The surface covered by this binder was a stretch of largely nonpolar beta strands, bordered by loops bearing methionines, serines and an arginine. It belonged to a lipocalin-like domain-containing protein from Gammaproteobacteria, and the binder was a helical minibinder of 68 residues. All the complexes were modelled, so structures and outcomes alike are predictions rather than measurements.

The target sequence: MRNKILSLLIAAFATFSVSAQSPVDGVWNFSMSSPMGAVSAIVTMKTDAGVLTGEFDLGGGRTWIIENGTVDGNTIGFDINRDGSSMTYVMSAEVSGDSIDGVAAAMGTTADWSMERGN

The starting binder: SESEEKALRRLYSILKRYPPEAKEKAERAIRKHGTLEAAKIEVAEILQPYLPKEDFAKVVFMFLAYGA

Structure prediction before any mutation:
């Protein structure tokens, strides 16, 4: 009678495939600082077949949407278009475990940013 | 707004080191668009030939940061 539970456990191990989780999926703490200002955000990212989606939550009801997002191994790319179109910030980064190190580029100039995996 | 006023003060603190023509053109663009947020691409285009790369980067990334 209780032996059927053990047989079900063995069959469960044999019948399930587990999808590989992308190294960037989840919640991250973003930071970028400069002499002229700083940005902090909680970022949620999800990957499907190399396509990265997500959003930055800057608090106070402010959000930036990840656009044109890609993941290839540990390499990340996406665009941020503040206020929908005016100026595109092209983001590129490398993930390493619980850290992401990135660069933002716009109008021929760059700034560094980072993320740390949140809990 | 207070966020826009702070951003304008930061912008003008950079521009005071450069010919007053740069500030005058940027102000005209801001008045044309109504706000700094609406004018930021035109302002950046105006300022690019006036500013060395380091100061131009400060302007471009201040535009990302303000209001955040």
């Amino acid at each position: 009678m209780r032996n059927k539970i053990l047989s079900l456990l063995i069959a469960a191990f044999a019948t399930f495939s587990v999808s590989a989780q992308s190294p960037v999926d989840g919640v991250w703490n973003f930071s970028m600082s400069s002499p002229m200002g700083a940005v902090s955000a909680i970022v949620t990212m999800k990957t499907d077949a190399g396509v990265l989606t997500g959003e930055f939550d800057l608090g106070g009801g402010r959000t930036w949407i990840i656009e044109n997002g890609t993941v290839d191994g540990n390499t990340i790319g996406f665009d941020i278009n503040r206020d929908g179109s005016s100026m595109t910030y092209v983001m590129s980064a490398e993930v390493s475990g619980d850290s992401i190190d990135g660069v933002a580029a716009a109008m021929g100039t760059t700034a560094d940013w980072s993320m740390e995996r949140g809990n | 707004s207070e966020s826009e006023e702070k951003a304008l003060r930061r912008l003008y603190s950079i521009l005071k080191r450069y010919p007053p023509e740069a500030k005058e053109k940027a102000e005209r663009a801001i008045r044309k668009h109504g706000t700094l947020e609406a004018a930021k691409i035109e302002v950046a285009e105006i300022l690019q030939p006036y500013l060395p790369k380091e100061d131009f980067a400060k302007v471009v990334f201040m535009f990302l940061a303000y209001g955040a």

Each candidate was built on the template, the best design up to that point, and compared with it. Residues belong to the binder unless marked as the target's.

The first candidate introduced F61->H, and the prediction was looser binding. From helix 4, the phenylalanine had rested against target M32, Y89, A104, A105 and T109 through A111. Histidine only grazed target M32 and A111, suggesting that a smaller, polar ring suited this greasy patch poorly.

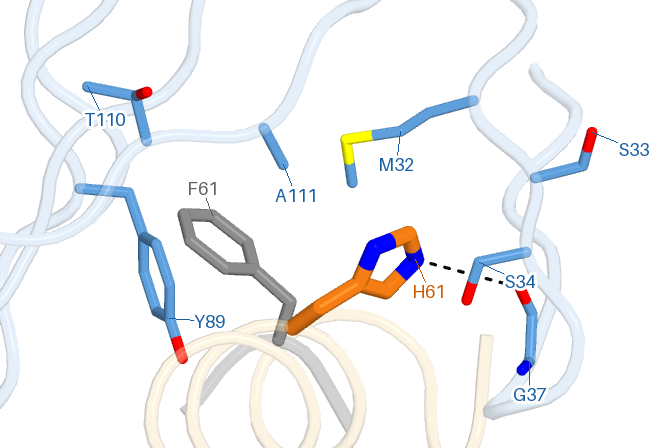
F61->H near target M32, Y89 and A111, with the old side chain gray, the new one orange and target residues blue. These views use one predicted model apiece and draw its polar contacts as dashes; only those that persist from model to model count as bonds in the text.

With E37->D installed, the binder was predicted to be about equivalent. On helix 3, glutamate had brushed target R82 and D83, and the shorter aspartate brushed only the arginine. L64 also stopped packing against target R82, at no evident cost. The template stayed as it was.

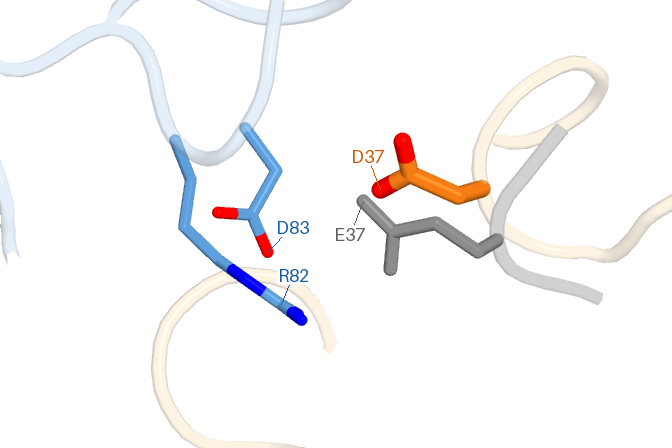
E37->D beside target R82 and D83.

With L64->Q and G67->M, the modelled complex seemed far more loosely bound. On helix 4, L64 had nestled among target M32, W64, R82 and Y89, while G67 made a backbone hydrogen bond to target R62. The candidate could not be placed reliably. Either polarity in the leucine's niche or bulk replacing glycine might have been responsible.

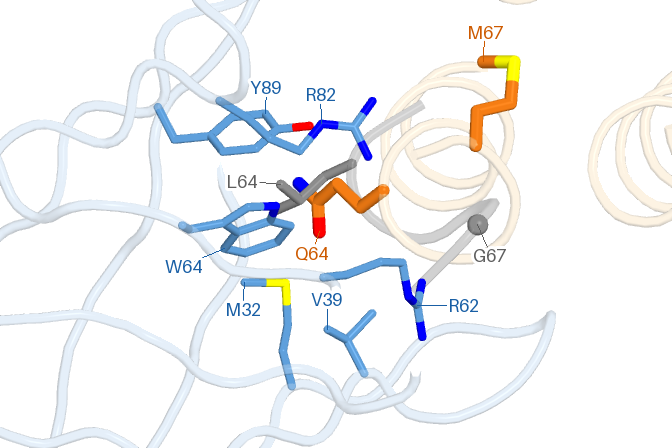
L64->Q and G67->M with target M32, R62, W64, R82 and Y89.

Relative to the template, K40->F with F56->V was expected to bind far worse. K40, on helix 3, had sat near the like charge of target R82, and F56, on helix 4, had leaned on target M107. No dependable arrangement emerged for the candidate, so the contacts could not assign blame.

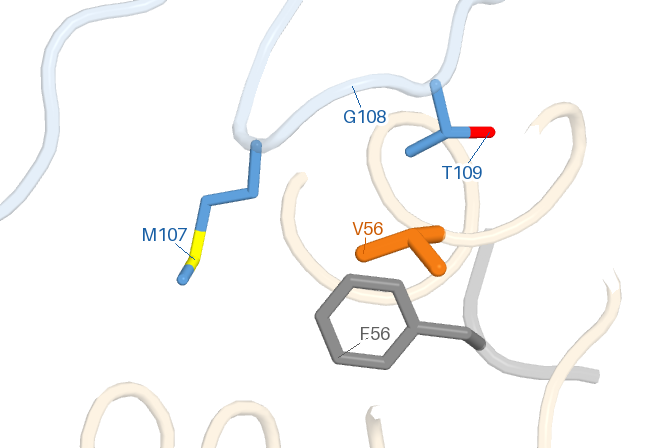
F56->V laid onto the template's pose, near target M107, G108 and T109.

Introducing V60->E and F61->W gave much looser predicted binding. V60 had lain against target A106 and T109, beside the patch under F61. The new binding geometry was uncertain, but burying a charge is generally costly, and tryptophan may have been too large.

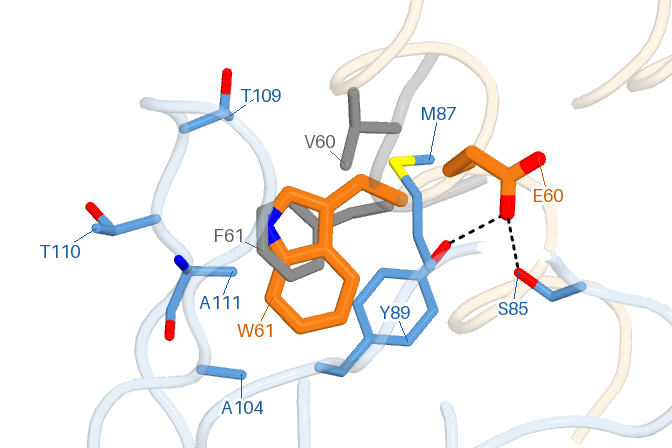
V60->E and F61->W with target M87, Y89, A104 and T109.

With Y66->Q and A68->W in place, the binder was computed to be far inferior. Near the end of helix 4, Y66 had formed a backbone hydrogen bond to target R82, and the terminal A68 had skimmed target L58, R62 and W64. Crowding by tryptophan was plausible, though no trustworthy placement was available to confirm it.

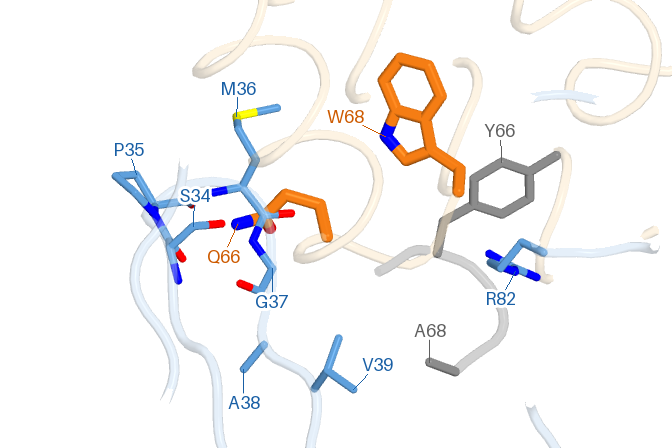
Y66->Q and A68->W laid onto the template's pose, near target M36, V39 and R82.

With R10->I and K40->Q, the modelled complex seemed more tightly bound. On helix 1, isoleucine gave up the arginine's hydrogen bond to the backbone of target M36 but still packed against that residue. Glutamine removed a positive charge beside target R82 and hydrogen-bonded to both that arginine and the backbone of target M87. Some packing by I14 and F61 was lost. Relief of repulsion was an attractive explanation, although neither swap was tested alone. Both were carried into the new template.

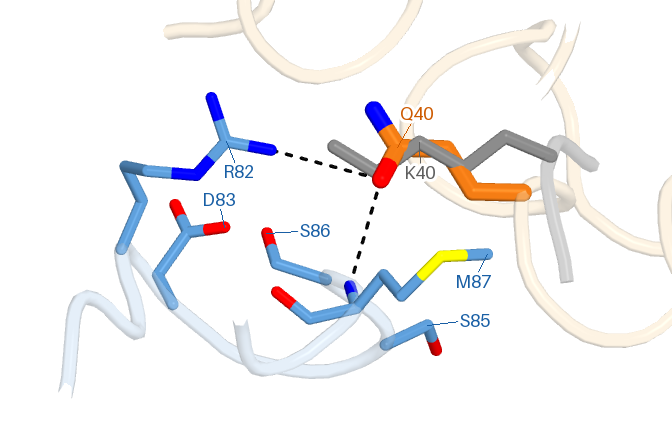
K40->Q with target R82, S85, S86 and M87.

Against this template, L64->Y with G67->W was predicted to bind far worse. Tyrosine kept the leucine's contacts and also reached target M91, but tryptophan lost the glycine's backbone hydrogen bond to target R62. Q40 and F63 lost hydrogen bonds too, while A68 gained packing. The added bulk may have shifted helix 4 out of its seat.

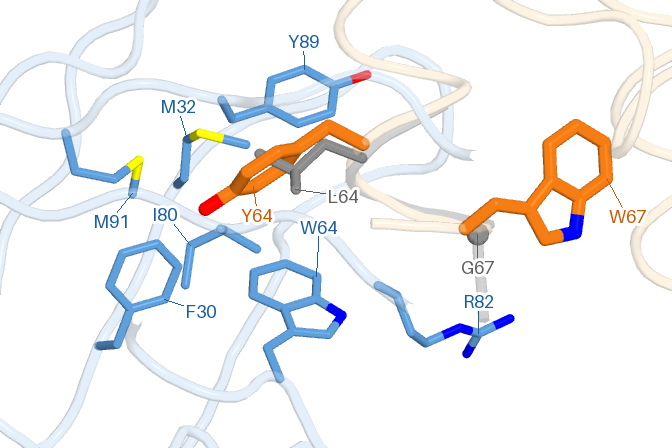
L64->Y and G67->W among target M32, W64, R82, Y89 and M91.

When F61->I was introduced, predicted binding held roughly steady. Isoleucine touched target S34 and A111 in place of the ring's broader footprint, and Q40 lost its hydrogen bonds, but K6 and A7 engaged target M36. Those gains may have balanced the losses, and a nonpolar replacement apparently suited the site better than histidine had. The template kept F61.

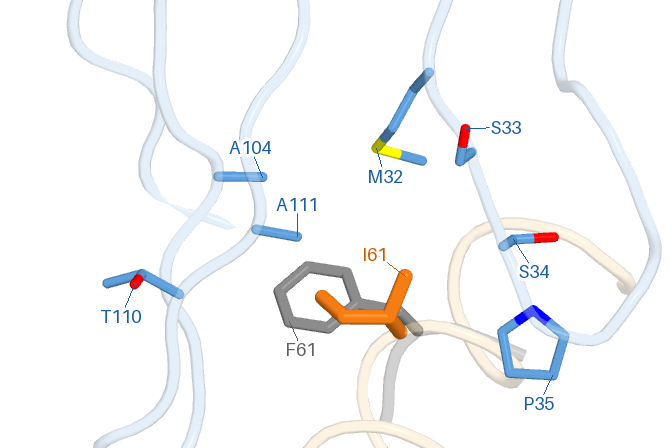
F61->I near target M32, S34, A104 and A111.

With S3->K installed, the binder was predicted to be superior. The serine, early in helix 1, had made no lasting contact. Lysine lay against target M36, as did K6 and A7, and K6 hydrogen-bonded to that methionine's backbone. Lysine's long hydrocarbon stem can serve as a packing surface, and the fuller grip on this loop presumably outweighed the nearby like charge of target R62 and some contacts lost from helix 4. This candidate became the template.

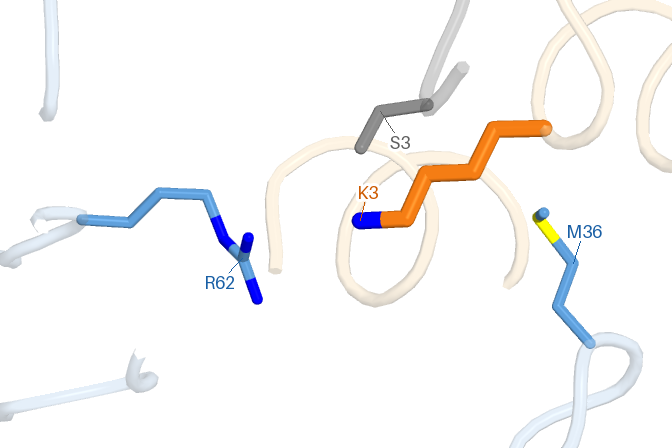
S3->K with target M36 and R62.

With Q40->L and F61->M, the computed complex seemed much more loosely bound. Q40 had packed against target S85 and S86 and bonded to the backbone of target M87, whereas leucine, whose side chain cannot hydrogen-bond, scarcely met that loop. Methionine kept the ring's partners except target M32. The contacts cast more suspicion on position 40, without isolating it.

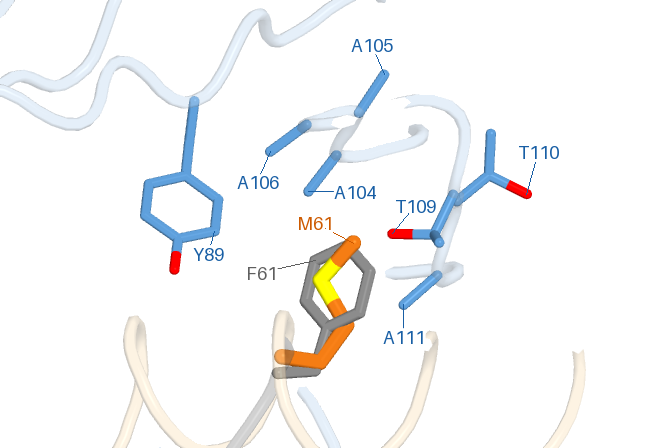
F61->M with target Y89, A104, T109, T110 and A111.

Compared with the template, Q40->S with F61->N was expected to bind far worse. Serine hardly reached target S85 through M87, and asparagine left most of the phenylalanine's patch uncovered. Shortening both side chains probably weakened two neighboring footholds at once.

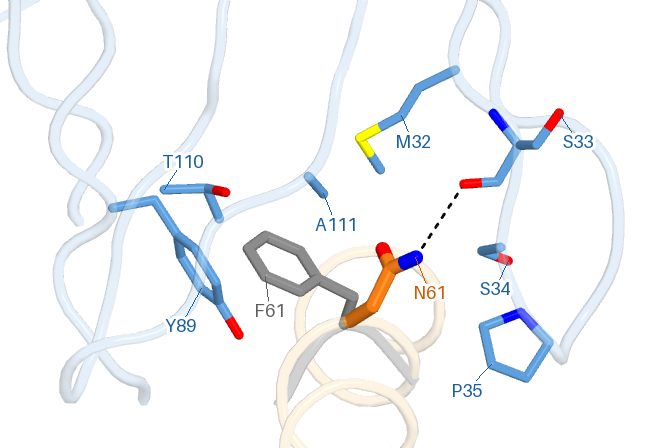
F61->N near target S34, P35, Y89 and A111.

Introducing F63->Y led to much looser predicted binding. This helix 4 phenylalanine had rested on target M87. Tyrosine lost that packing, though it gained a backbone hydrogen bond to target R82, and Q40 switched its bond from target M87 to target S85. One added hydroxyl apparently disturbed the fit along the whole loop.

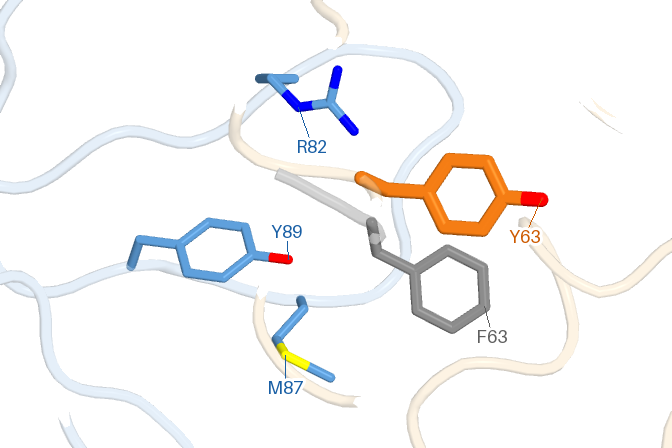
F63->Y with target R82, M87 and Y89.

With Q40->Y in place, the binder was computed to be inferior. The ring packed against target R82 and M87 but gave up the glutamine's hydrogen bond and its contacts with target S85 and S86. F63 also came away from target M87. A slender amide seemed to fit here better than an aromatic ring.

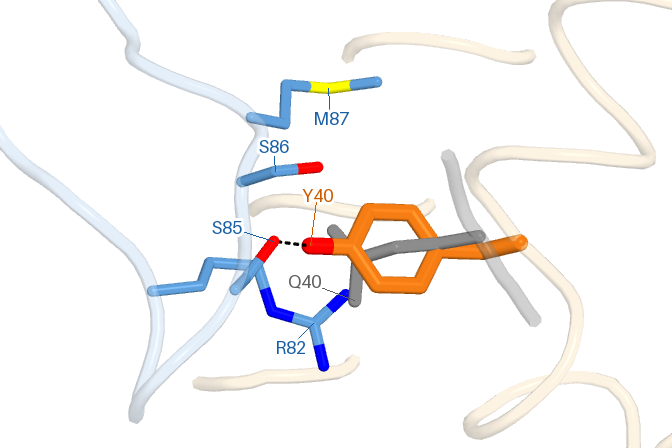
Q40->Y beside target R82, S85, S86 and M87.

With M62->G, the modelled complex seemed far more loosely bound. From helix 4, methionine had pressed against target P35 and M36. Glycine made only glancing contact with the latter, and K6 and A7 let go of it too, despite some new contacts elsewhere. Removing the side chain probably left a gap, and glycine may also have weakened the helix.

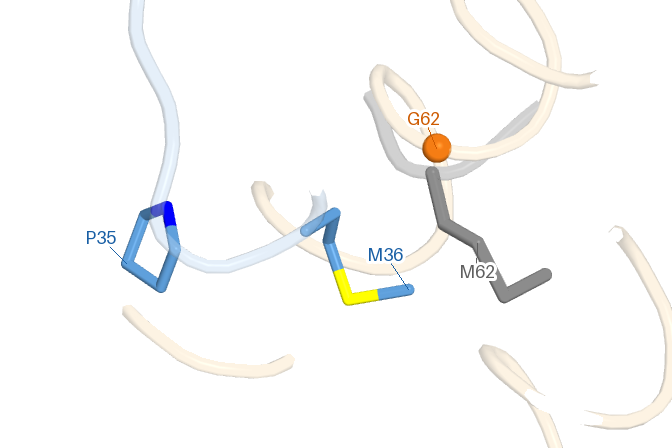
M62->G next to target P35 and M36.

Relative to the template, K6->H was predicted to bind about the same. Histidine kept the packing from helix 1 onto target M36 but lost the hydrogen bond to its backbone, which suggested that the bond contributed little. K6 was retained.

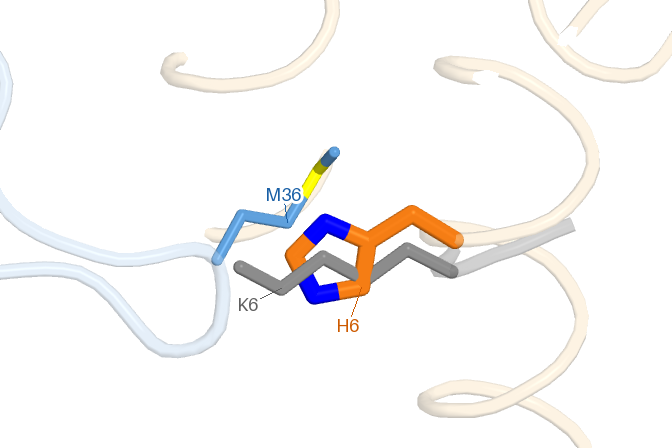
K6->H beside target M36.

When L64->A and A65->T were introduced, the prediction was looser binding. Alanine preserved the backbone hydrogen bonds to target R82 and Y89 and still touched the tyrosine, but no longer reached target M32 or W64. Position 65 met target M36 with either side chain, while F61 and A68 lost some packing. The emptied leucine niche was the likelier cause, though the swaps were not separated.

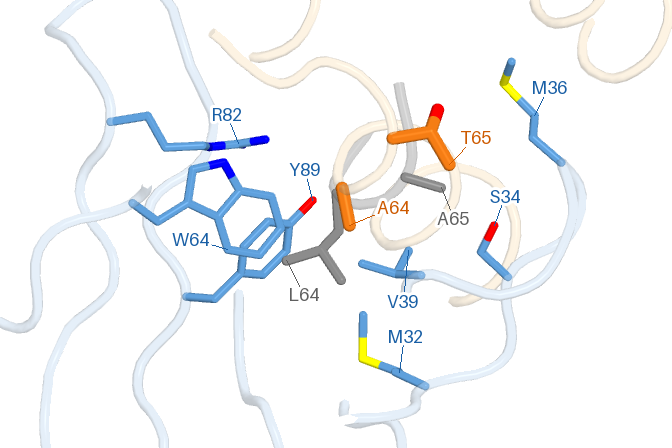
L64->A and A65->T with target M32, M36, W64, R82 and Y89.

The best design overall carried S3->K, R10->I and K40->Q, and was predicted to bind far better than the start, with a confidently modelled interface.

Its sequence: SEKEEKALRILYSILKRYPPEAKEKAERAIRKHGTLEAAQIEVAEILQPYLPKEDFAKVVFMFLAYGA

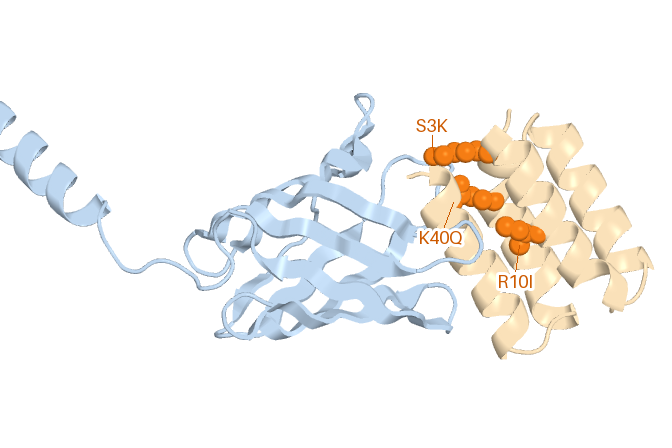
The whole final complex, with the target pale blue, the binder pale orange and the side chains changed by S3->K, R10->I and K40->Q as orange spheres.

The predictions favored a binder that laid nonpolar side chains across the strands and held the loops on either side. Over the strands, that meant phenylalanine at 61, with isoleucine comparable where tried, and leucine at 64 against target M32, W64 and Y89. Around target P35 and M36, it meant methionine at 62, supported by packing from K3, K6, A7 and I10. Along target S85 through M87, it meant a neutral, hydrogen-bonding glutamine at 40 and phenylalanine at 63. The predictions disfavored histidine at 61, tyrosine at 40 or 63, and glycine at 62. On the weaker evidence of paired swaps, they also argued against a charge at 60, replacing the leucine at 64, and bulky side chains at 67 or 68.